A lone arginine, set on a strand among several lysines, distinguishes the site examined here on CDGSH iron-sulfur domain-containing protein 3, mitochondrial isoform B, from Crocodylia. Every structure and outcome below was computed, and none was measured.

Target sequence: MALHRPAALVALMSGRGARTLRGQIRKSSESSTPPAQPAIAAKHPYQVDLKAGKLYAWCACGHSKKQPFCDGSHKKATPGITPLRFKLDEPKTAWLCGCKHTQSPPYCDSTHKEEFIQKAELPKQP

Starting minibinder, 66 residues: PFPLKSPADVMDALDAIQDYPDPAGALRLVDELRRAIRENFRNDPDARDFGLEMADDVARVIAESS

In silico complex, binder last:
Amino acid sequence: MALHRPAALVALMSGRGARTLRGQIRKSSESSTPPAQPAIAAKHPYQVDLKAGKLYAWCACGHSKKQPFCDGSHKKATPGITPLRFKLDEPKTAWLCGCKHTQSPPYCDSTHKEEFIQKAELPKQP
Amino acid sequence: PFPLKSPADVMDALDAIQDYPDPAGALRLVDELRRAIRENFRNDPDARDFGLEMADDVARVIAESS
């Protein structure tokens, strides 16, 4: 049995020149299966009136026919993406993400304005 | 007495139940909805499981608010 010594291959050096791409990363955490990606349901947010104390399920997968809220479509289309359930303590009118790539789910953070969203081909509306 | 054709109908029912003014009545309606989900989606486990999960979540929210 030889040894475990490892050429200290490239991977262990997150030293200073190792990040040739800024911040993106080919990680080992992504080892098994690639994560499912949400479909872009719309290139705009949805304005909704939310009631206090009521449970909502925001569609995270992008396939719901009741956007911006879940209708169960994720089970067949994107099994790895489930709806985000949330409840408010006070009523408010909010803008919920339609592109499904927000960094502040379920709320719009203007990600829909980015080029990769605006240039995307939307699926045929069901 | 819930006409359920799809999981979307379950979500509509739960939305209306959450607006019901009597929490005990709302919980009884959730129980009736769960029975309807099991019957109407007996051949669609994905729809059935999702509907039952949502019904459970709503019942919990109603109970915590009462």

The starting design, which served as the first lead, met the target through two helices. On binder helix 1, Asp12 paired with target Lys66, Asp15 and Asp19 with target Lys54, and Asp19 also with target Lys51. On binder helix 3, Glu53 and Asp57 paired with target Arg85, while Phe50 and Val61 supplied nonpolar contacts. Below, residues belong to the binder unless identified as the target's.

## Variant 1

The binder bearing Asp46 to Pro, Phe50 to Val and Glu64 to Asp, all in helix 3, was predicted to underperform the current lead by a wide margin. No reliable complex emerged. In the lead, Asp46 rested against target Lys75, Phe50 covered target Cys70, Gly72 and His74, and Glu64 grazed target Lys87. Valine probably could not span the surface occupied by the aromatic ring, although the three effects were not separated.

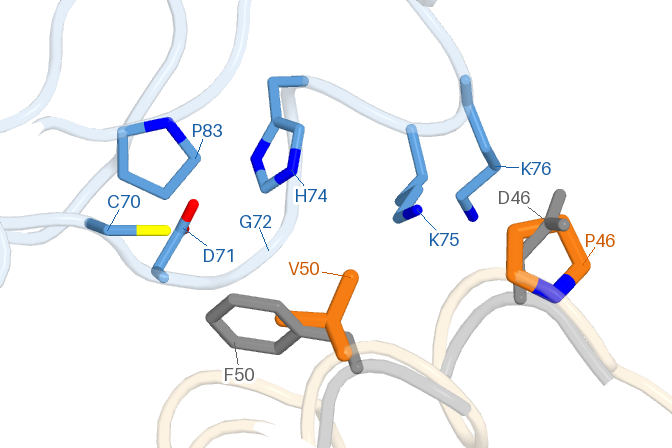
Phe50 to Val and Asp46 to Pro, with old side chains in gray, new ones in orange, and target residues including Cys70, His74 and Lys75 in blue. These views use one predicted model apiece and draw its polar contacts as dashes; some don't hold up in repeat predictions, and the text doesn't count them.

## Variant 2

For Phe41 to Leu in helix 2 with Ser65 to Asn in helix 3, predicted binding held steady. Position 41 made no lasting target contact with either side chain. Asn65 gained a hydrogen bond to the backbone of target Gly53, but this brought no evident benefit in this combination, and the starting design remained the lead.

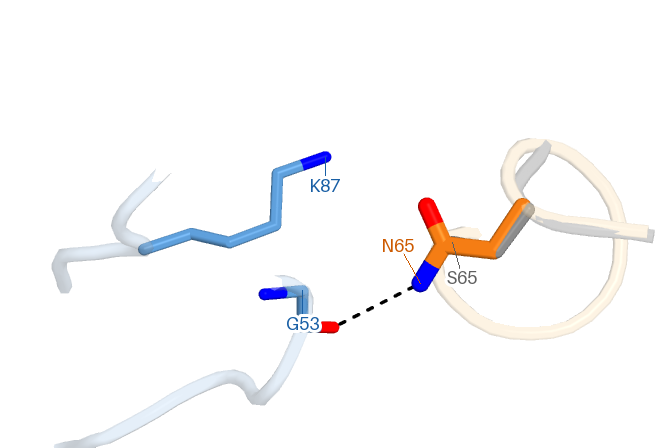
Ser65 to Asn near target Gly53 and Lys87, with the old binder superimposed on the new pose.

## Variant 3

The Pro7 to Ala variant was expected to bind about as tightly as the current lead and was not retained. Both small side chains, at the start of helix 1, only brushed target Asp71 and Gly72, suggesting that the proline ring contributed little to the interface.

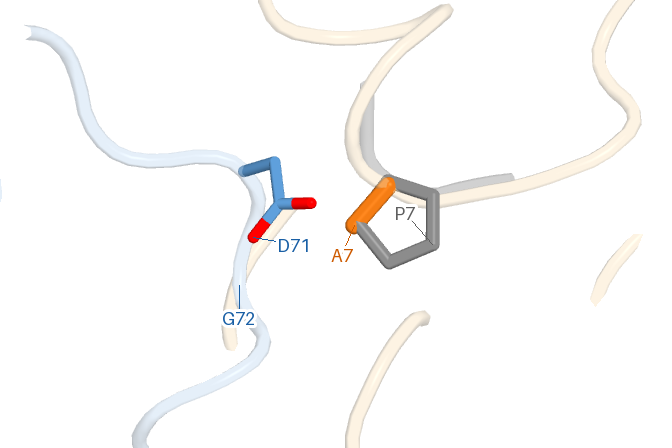
Pro7 to Ala beside target Asp71 and Gly72.

## Variant 4

Against the current lead, the combination of Pro21 to Lys, Asp31 to Glu and Met54 to Arg was computed to be worse. Positions 21, in a loop, and 31, in helix 2, had no persistent target contact before or after. In helix 3, Met54 had lightly touched target Leu55, Ala57 and Arg85, whereas Arg54 placed a positive charge near that arginine. Glu53 lost its salt bridge to target Arg85, and Asp46 its contact with target Lys75. Charge repulsion was a plausible cause, though Arg54 was not tested alone.

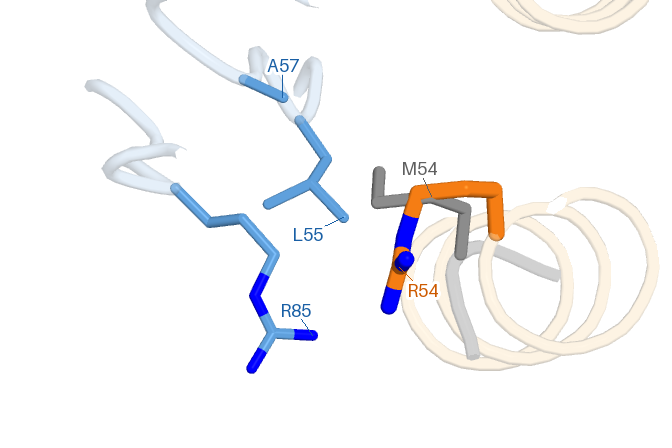
Met54 to Arg with target Leu55, Ala57 and Arg85.

## Variant 5

Introducing Ala8 to Gly, Asp12 to Leu and Phe50 to Leu gave a much weaker predicted binder. It could not be placed on the target with confidence. In the lead's helix 1, Ala8 had lain against target Lys66 and Asp12 had paired with its charge. The substitutions removed that acid, put flexible glycine into a helix and replaced the ring facing target Cys70, Gly72 and His74. Both variants lacking Phe50 fared very poorly, which implicated the ring without isolating it.

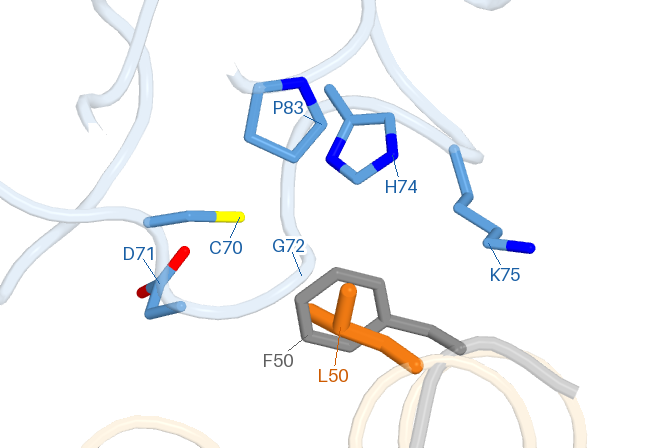
Phe50 to Leu among target residues including Cys70, Gly72, His74 and Pro83.

## Variant 6

The binder bearing Ser6 to Gly, Pro7 to Ala and Ser65 to Asn was predicted to perform like the current lead. Loop position 6 had no stable target partner in either form, and Ala7 kept the glancing contact with target Asp71 and Gly72. Asn65 again bonded to the backbone of target Gly53, but the lead was unchanged.

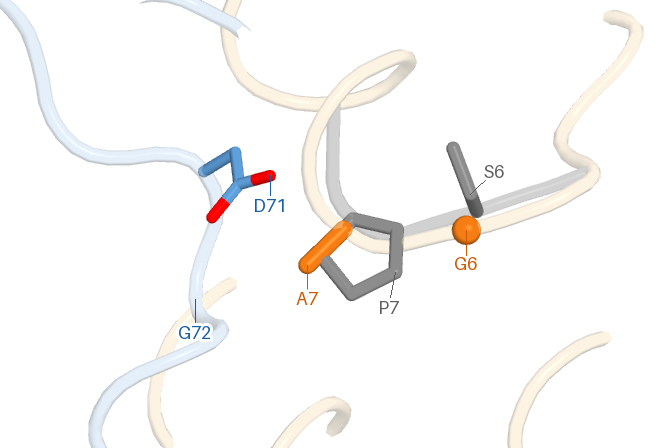
Pro7 to Ala and Ser6 to Gly with target Asp71 and Gly72.

## Variant 7

For Lys5 to Arg, modelled binding was essentially unchanged, and the substitution was set aside. It preserved a positive charge in the N-terminal loop, where neither side chain consistently engaged the target.

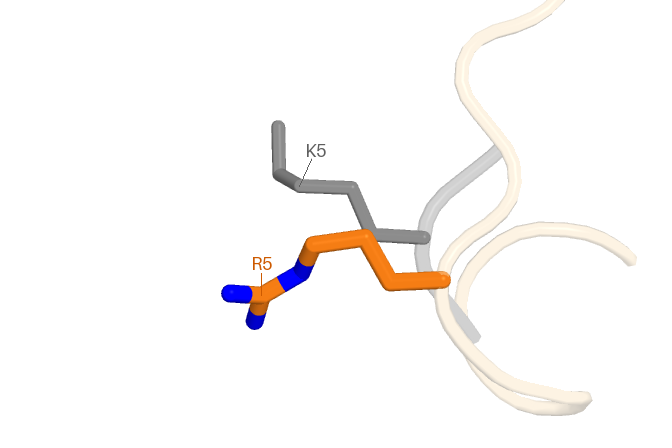
Lys5 to Arg, with no target residue near enough to be drawn.

## Variant 8

The variant combining Pro3 to Phe, Pro7 to Ala and Phe41 to Leu was expected to bind more tightly than the current lead, and it took that place. Contacts at the substituted positions did not explain the gain: loop residue 3 and helix 2 residue 41 still lacked lasting partners, and residue 7 still skimmed target Asp71 and Gly72. Elsewhere, Asp44 gained a salt bridge to target Lys76, perhaps through a small adjustment of its loop. Only Phe3 had not appeared before, but the benefit could also have required the combination.

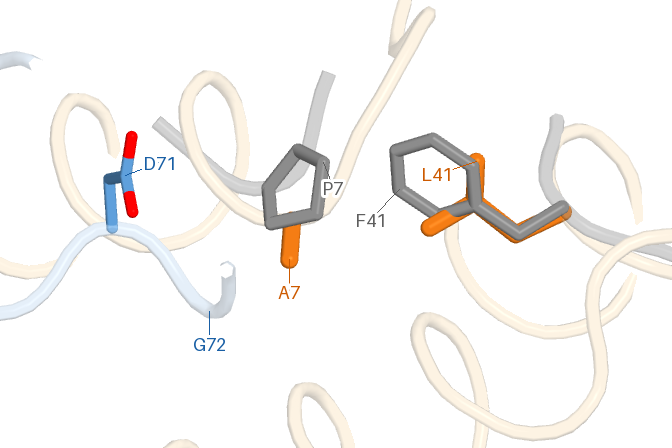
Pro7 to Ala and Phe41 to Leu, shown with target Asp71 and Gly72.

## Variant 9

Against the current lead, Asp12 to Thr with Asp46 to Leu was computed to be equivalent and was not adopted. Thr12 replaced packing and a salt bridge at target Lys66 with a hydrogen bond. Leu46 still lay against target Lys75 but gave up the salt bridge that Asp46 made to target Lys76 in this lead. Neither charge was indispensable in this pairing, possibly because polar and nonpolar contacts compensated.

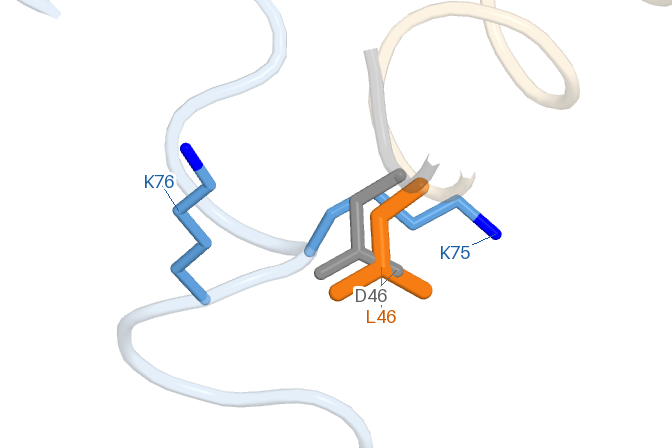
Asp46 to Leu beside target Lys75 and Lys76.

## Variant 10

Introducing Ser65 to Asn alone gave a stronger predicted binder, which became the current lead. Serine had made no lasting contact, whereas the longer asparagine hydrogen-bonded to the backbone of target Gly53, plausibly securing the end of helix 3. The same bond had brought no net gain in variants 2 and 6, so its value appeared to depend on the rest of the sequence.

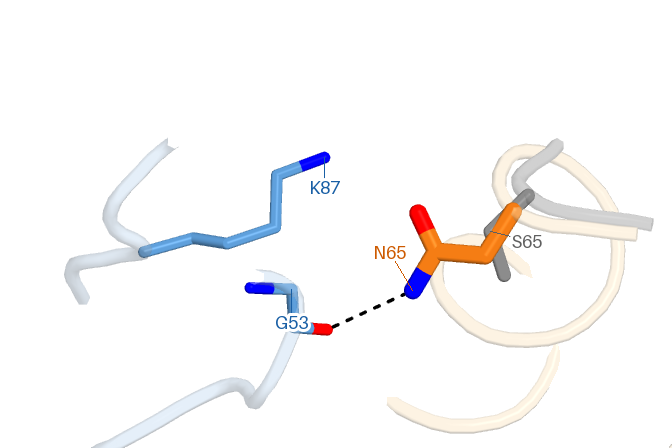
Ser65 to Asn with target Gly53 and Lys87.

## Variant 11

The binder bearing Ser6 to Gly was predicted to match the current lead. Neither residue at this loop position held a target contact, consistent with variant 6, and serine was kept.

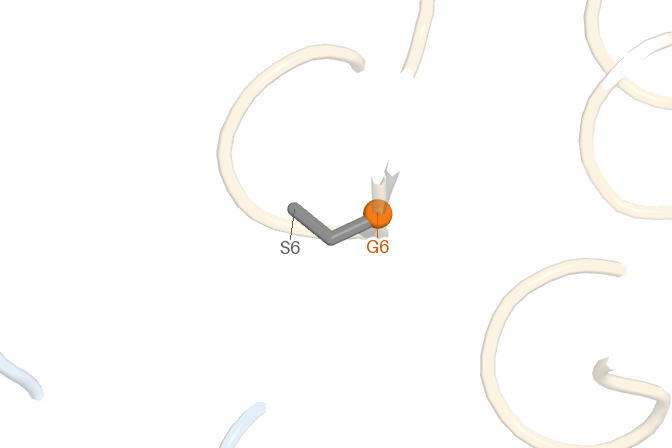
Ser6 to Gly, with no target residue within drawing range.

## Variant 12

For Lys5 to Arg with Asn40 to Gln, predicted binding was higher, and both substitutions were carried into the current lead. Neither the loop position nor the helix 2 position steadily touched the target before or after, so the contacts offered no explanation. Arg5 had been neutral alone, but in an earlier background, and the gain could not be assigned to Gln40.

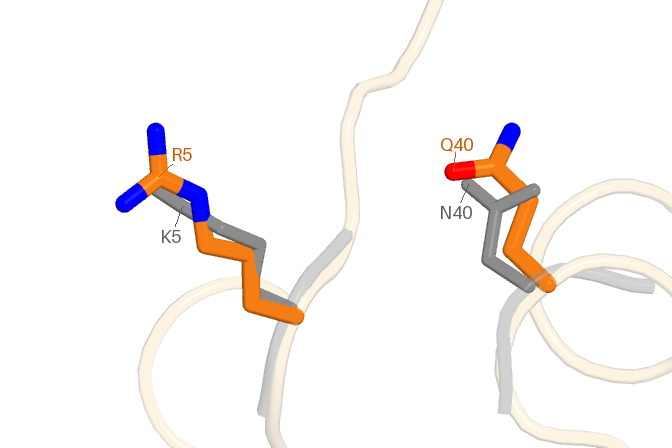
Lys5 to Arg and Asn40 to Gln, with no target residue close enough to appear.

## Variant 13

The Glu53 to Lys variant was expected to bind more weakly than the current lead. This charge reversal in helix 3 replaced a salt bridge to target Arg85 with two neighbouring positive charges, and Asp46 also lost its bridge to target Lys76. As a single substitution, it supported the inference from variant 4 that the target arginine disfavoured basic side chains nearby.

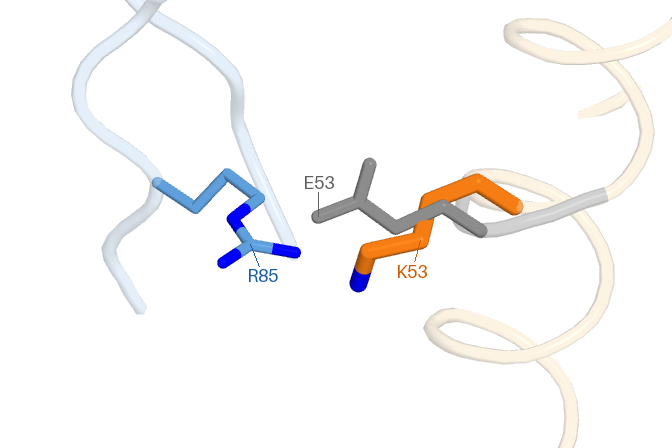
Glu53 to Lys opposite target Arg85.

## Variant 14

Against the current lead, Val58 to Leu with Asn65 to Leu was computed to be far worse. No dependable binding arrangement was found. Val58 had made marginal contact with target Leu55, and a larger residue may have crowded this face of helix 3. Leucine at 65 also lacked an amide to bond to the backbone of target Gly53. That loss alone seemed insufficient, since earlier leads had docked without the bond.

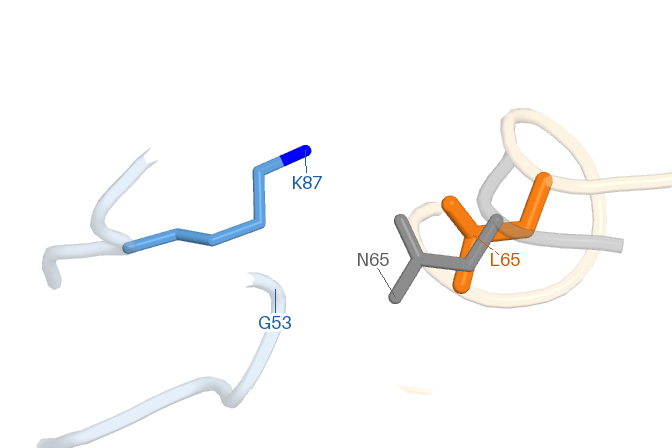
Asn65 to Leu near target Gly53 and Lys87.

## Variant 15

Introducing Asp44 to Pro gave a weaker predicted binder. In the loop before helix 3, Asp44 had formed a salt bridge with target Lys76, whereas proline made no lasting contact. Asp46 lost its bridge to the same lysine. The missing charge, a more constrained loop, or both could have been responsible.

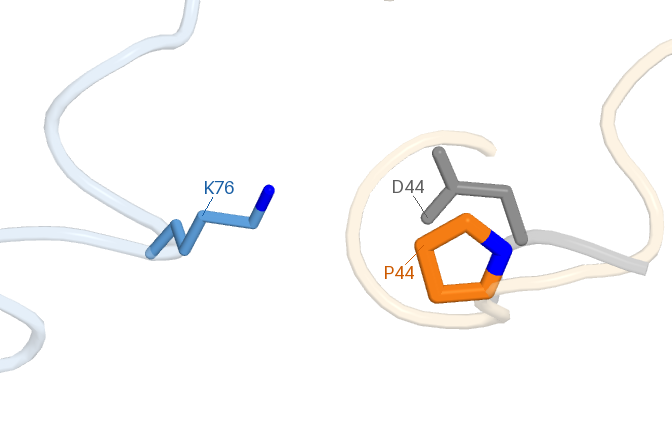
Asp44 to Pro beside target Lys76.

## Variant 16

The binder bearing Gln18 to Gly and Asp46 to Glu was predicted to fall far short of the current lead. Its position on the target was uncertain. Gln18, in helix 1, had nestled against target Lys54 and Leu55 and hydrogen-bonded to the latter's backbone. Glycine removed that side chain and may have loosened the helix. Glu46 kept the charge facing target Lys75 and Lys76 but extended its reach, so either substitution could have contributed.

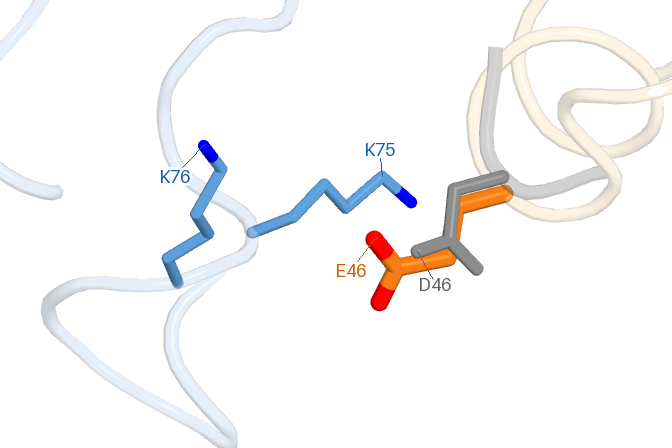
Asp46 to Glu with target Lys75 and Lys76.

## Variant 17

For Asp46 to Gln, predicted binding was lower than that of the current lead. Glutamine maintained contact with target Lys75 but lost the salt bridge to target Lys76. Charge was probably only part of the explanation, because variant 9 had tolerated the same loss. There, leucine may have packed better along the lysine's aliphatic chain, or Thr12 may have offset the cost.

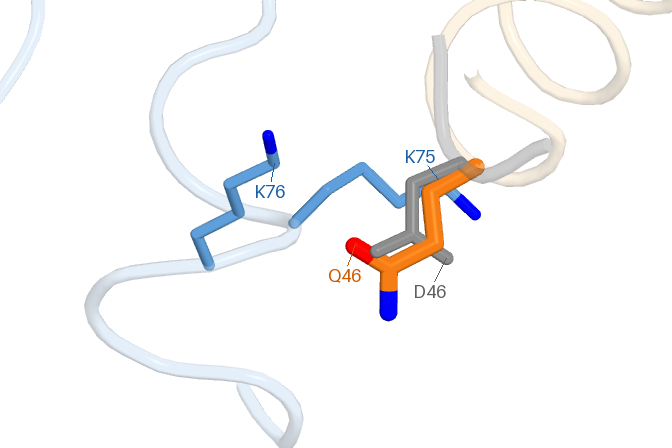
Asp46 to Gln next to target Lys75 and Lys76.

## Final design and target preferences

Variant 12 was the best design overall and was predicted to bind far better than the start. It carried Pro3 to Phe, Lys5 to Arg, Pro7 to Ala, Asn40 to Gln, Phe41 to Leu and Ser65 to Asn.

Final sequence: PFFLRSAADVMDALDAIQDYPDPAGALRLVDELRRAIREQLRNDPDARDFGLEMADDVARVIAENS

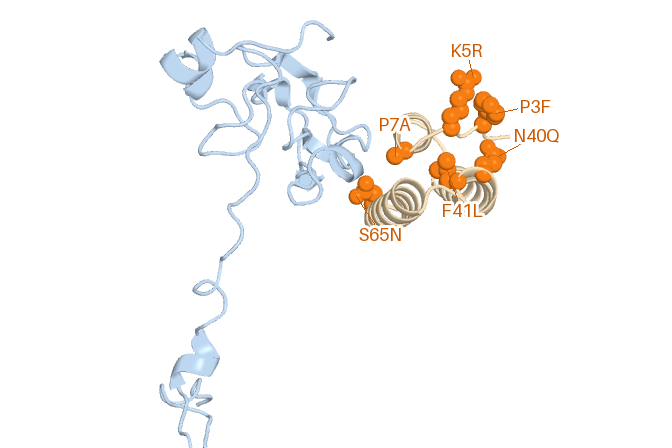
The whole final complex, with the target in pale blue, the binder in pale orange and side chains differing from the start as orange spheres.

The predictions favoured an acidic binder face against this basic site. In the confidently modelled final interface, Asp12 paired with target Lys66, Asp15 with target Lys54, and Asp19 with target Lys51 and Lys54. Asp44 and Asp46 shared target Lys76, Glu53 and Asp57 shared target Arg85, and Glu64 reached target Lys87. Single substitutions supported the existing acids at 44, 46 and 53, although Leu46 was tolerated together with Thr12.

Among these charges, the predictions favoured an aromatic ring at 50, lying across target Cys70, Gly72, His74, Lys75 and Pro83, and amides at 18 and 65 that bonded to the target backbone. Support for Phe50 and Gln18 came only from their contacts and from combined substitutions. Val61 added nonpolar contact with target Leu55 and Lys87, while target Asp71 met Met11 and the backbone of Ala8. Some gains came from positions with little or no target contact and yielded no clear side-chain rule.

The predictions argued against positive charge near target Arg85, proline at 44 and glutamine at 46. With less certainty, they also disfavoured smaller aliphatic residues at 50, glycine at the contacting positions of helix 1, and leucines at 58 and 65 together.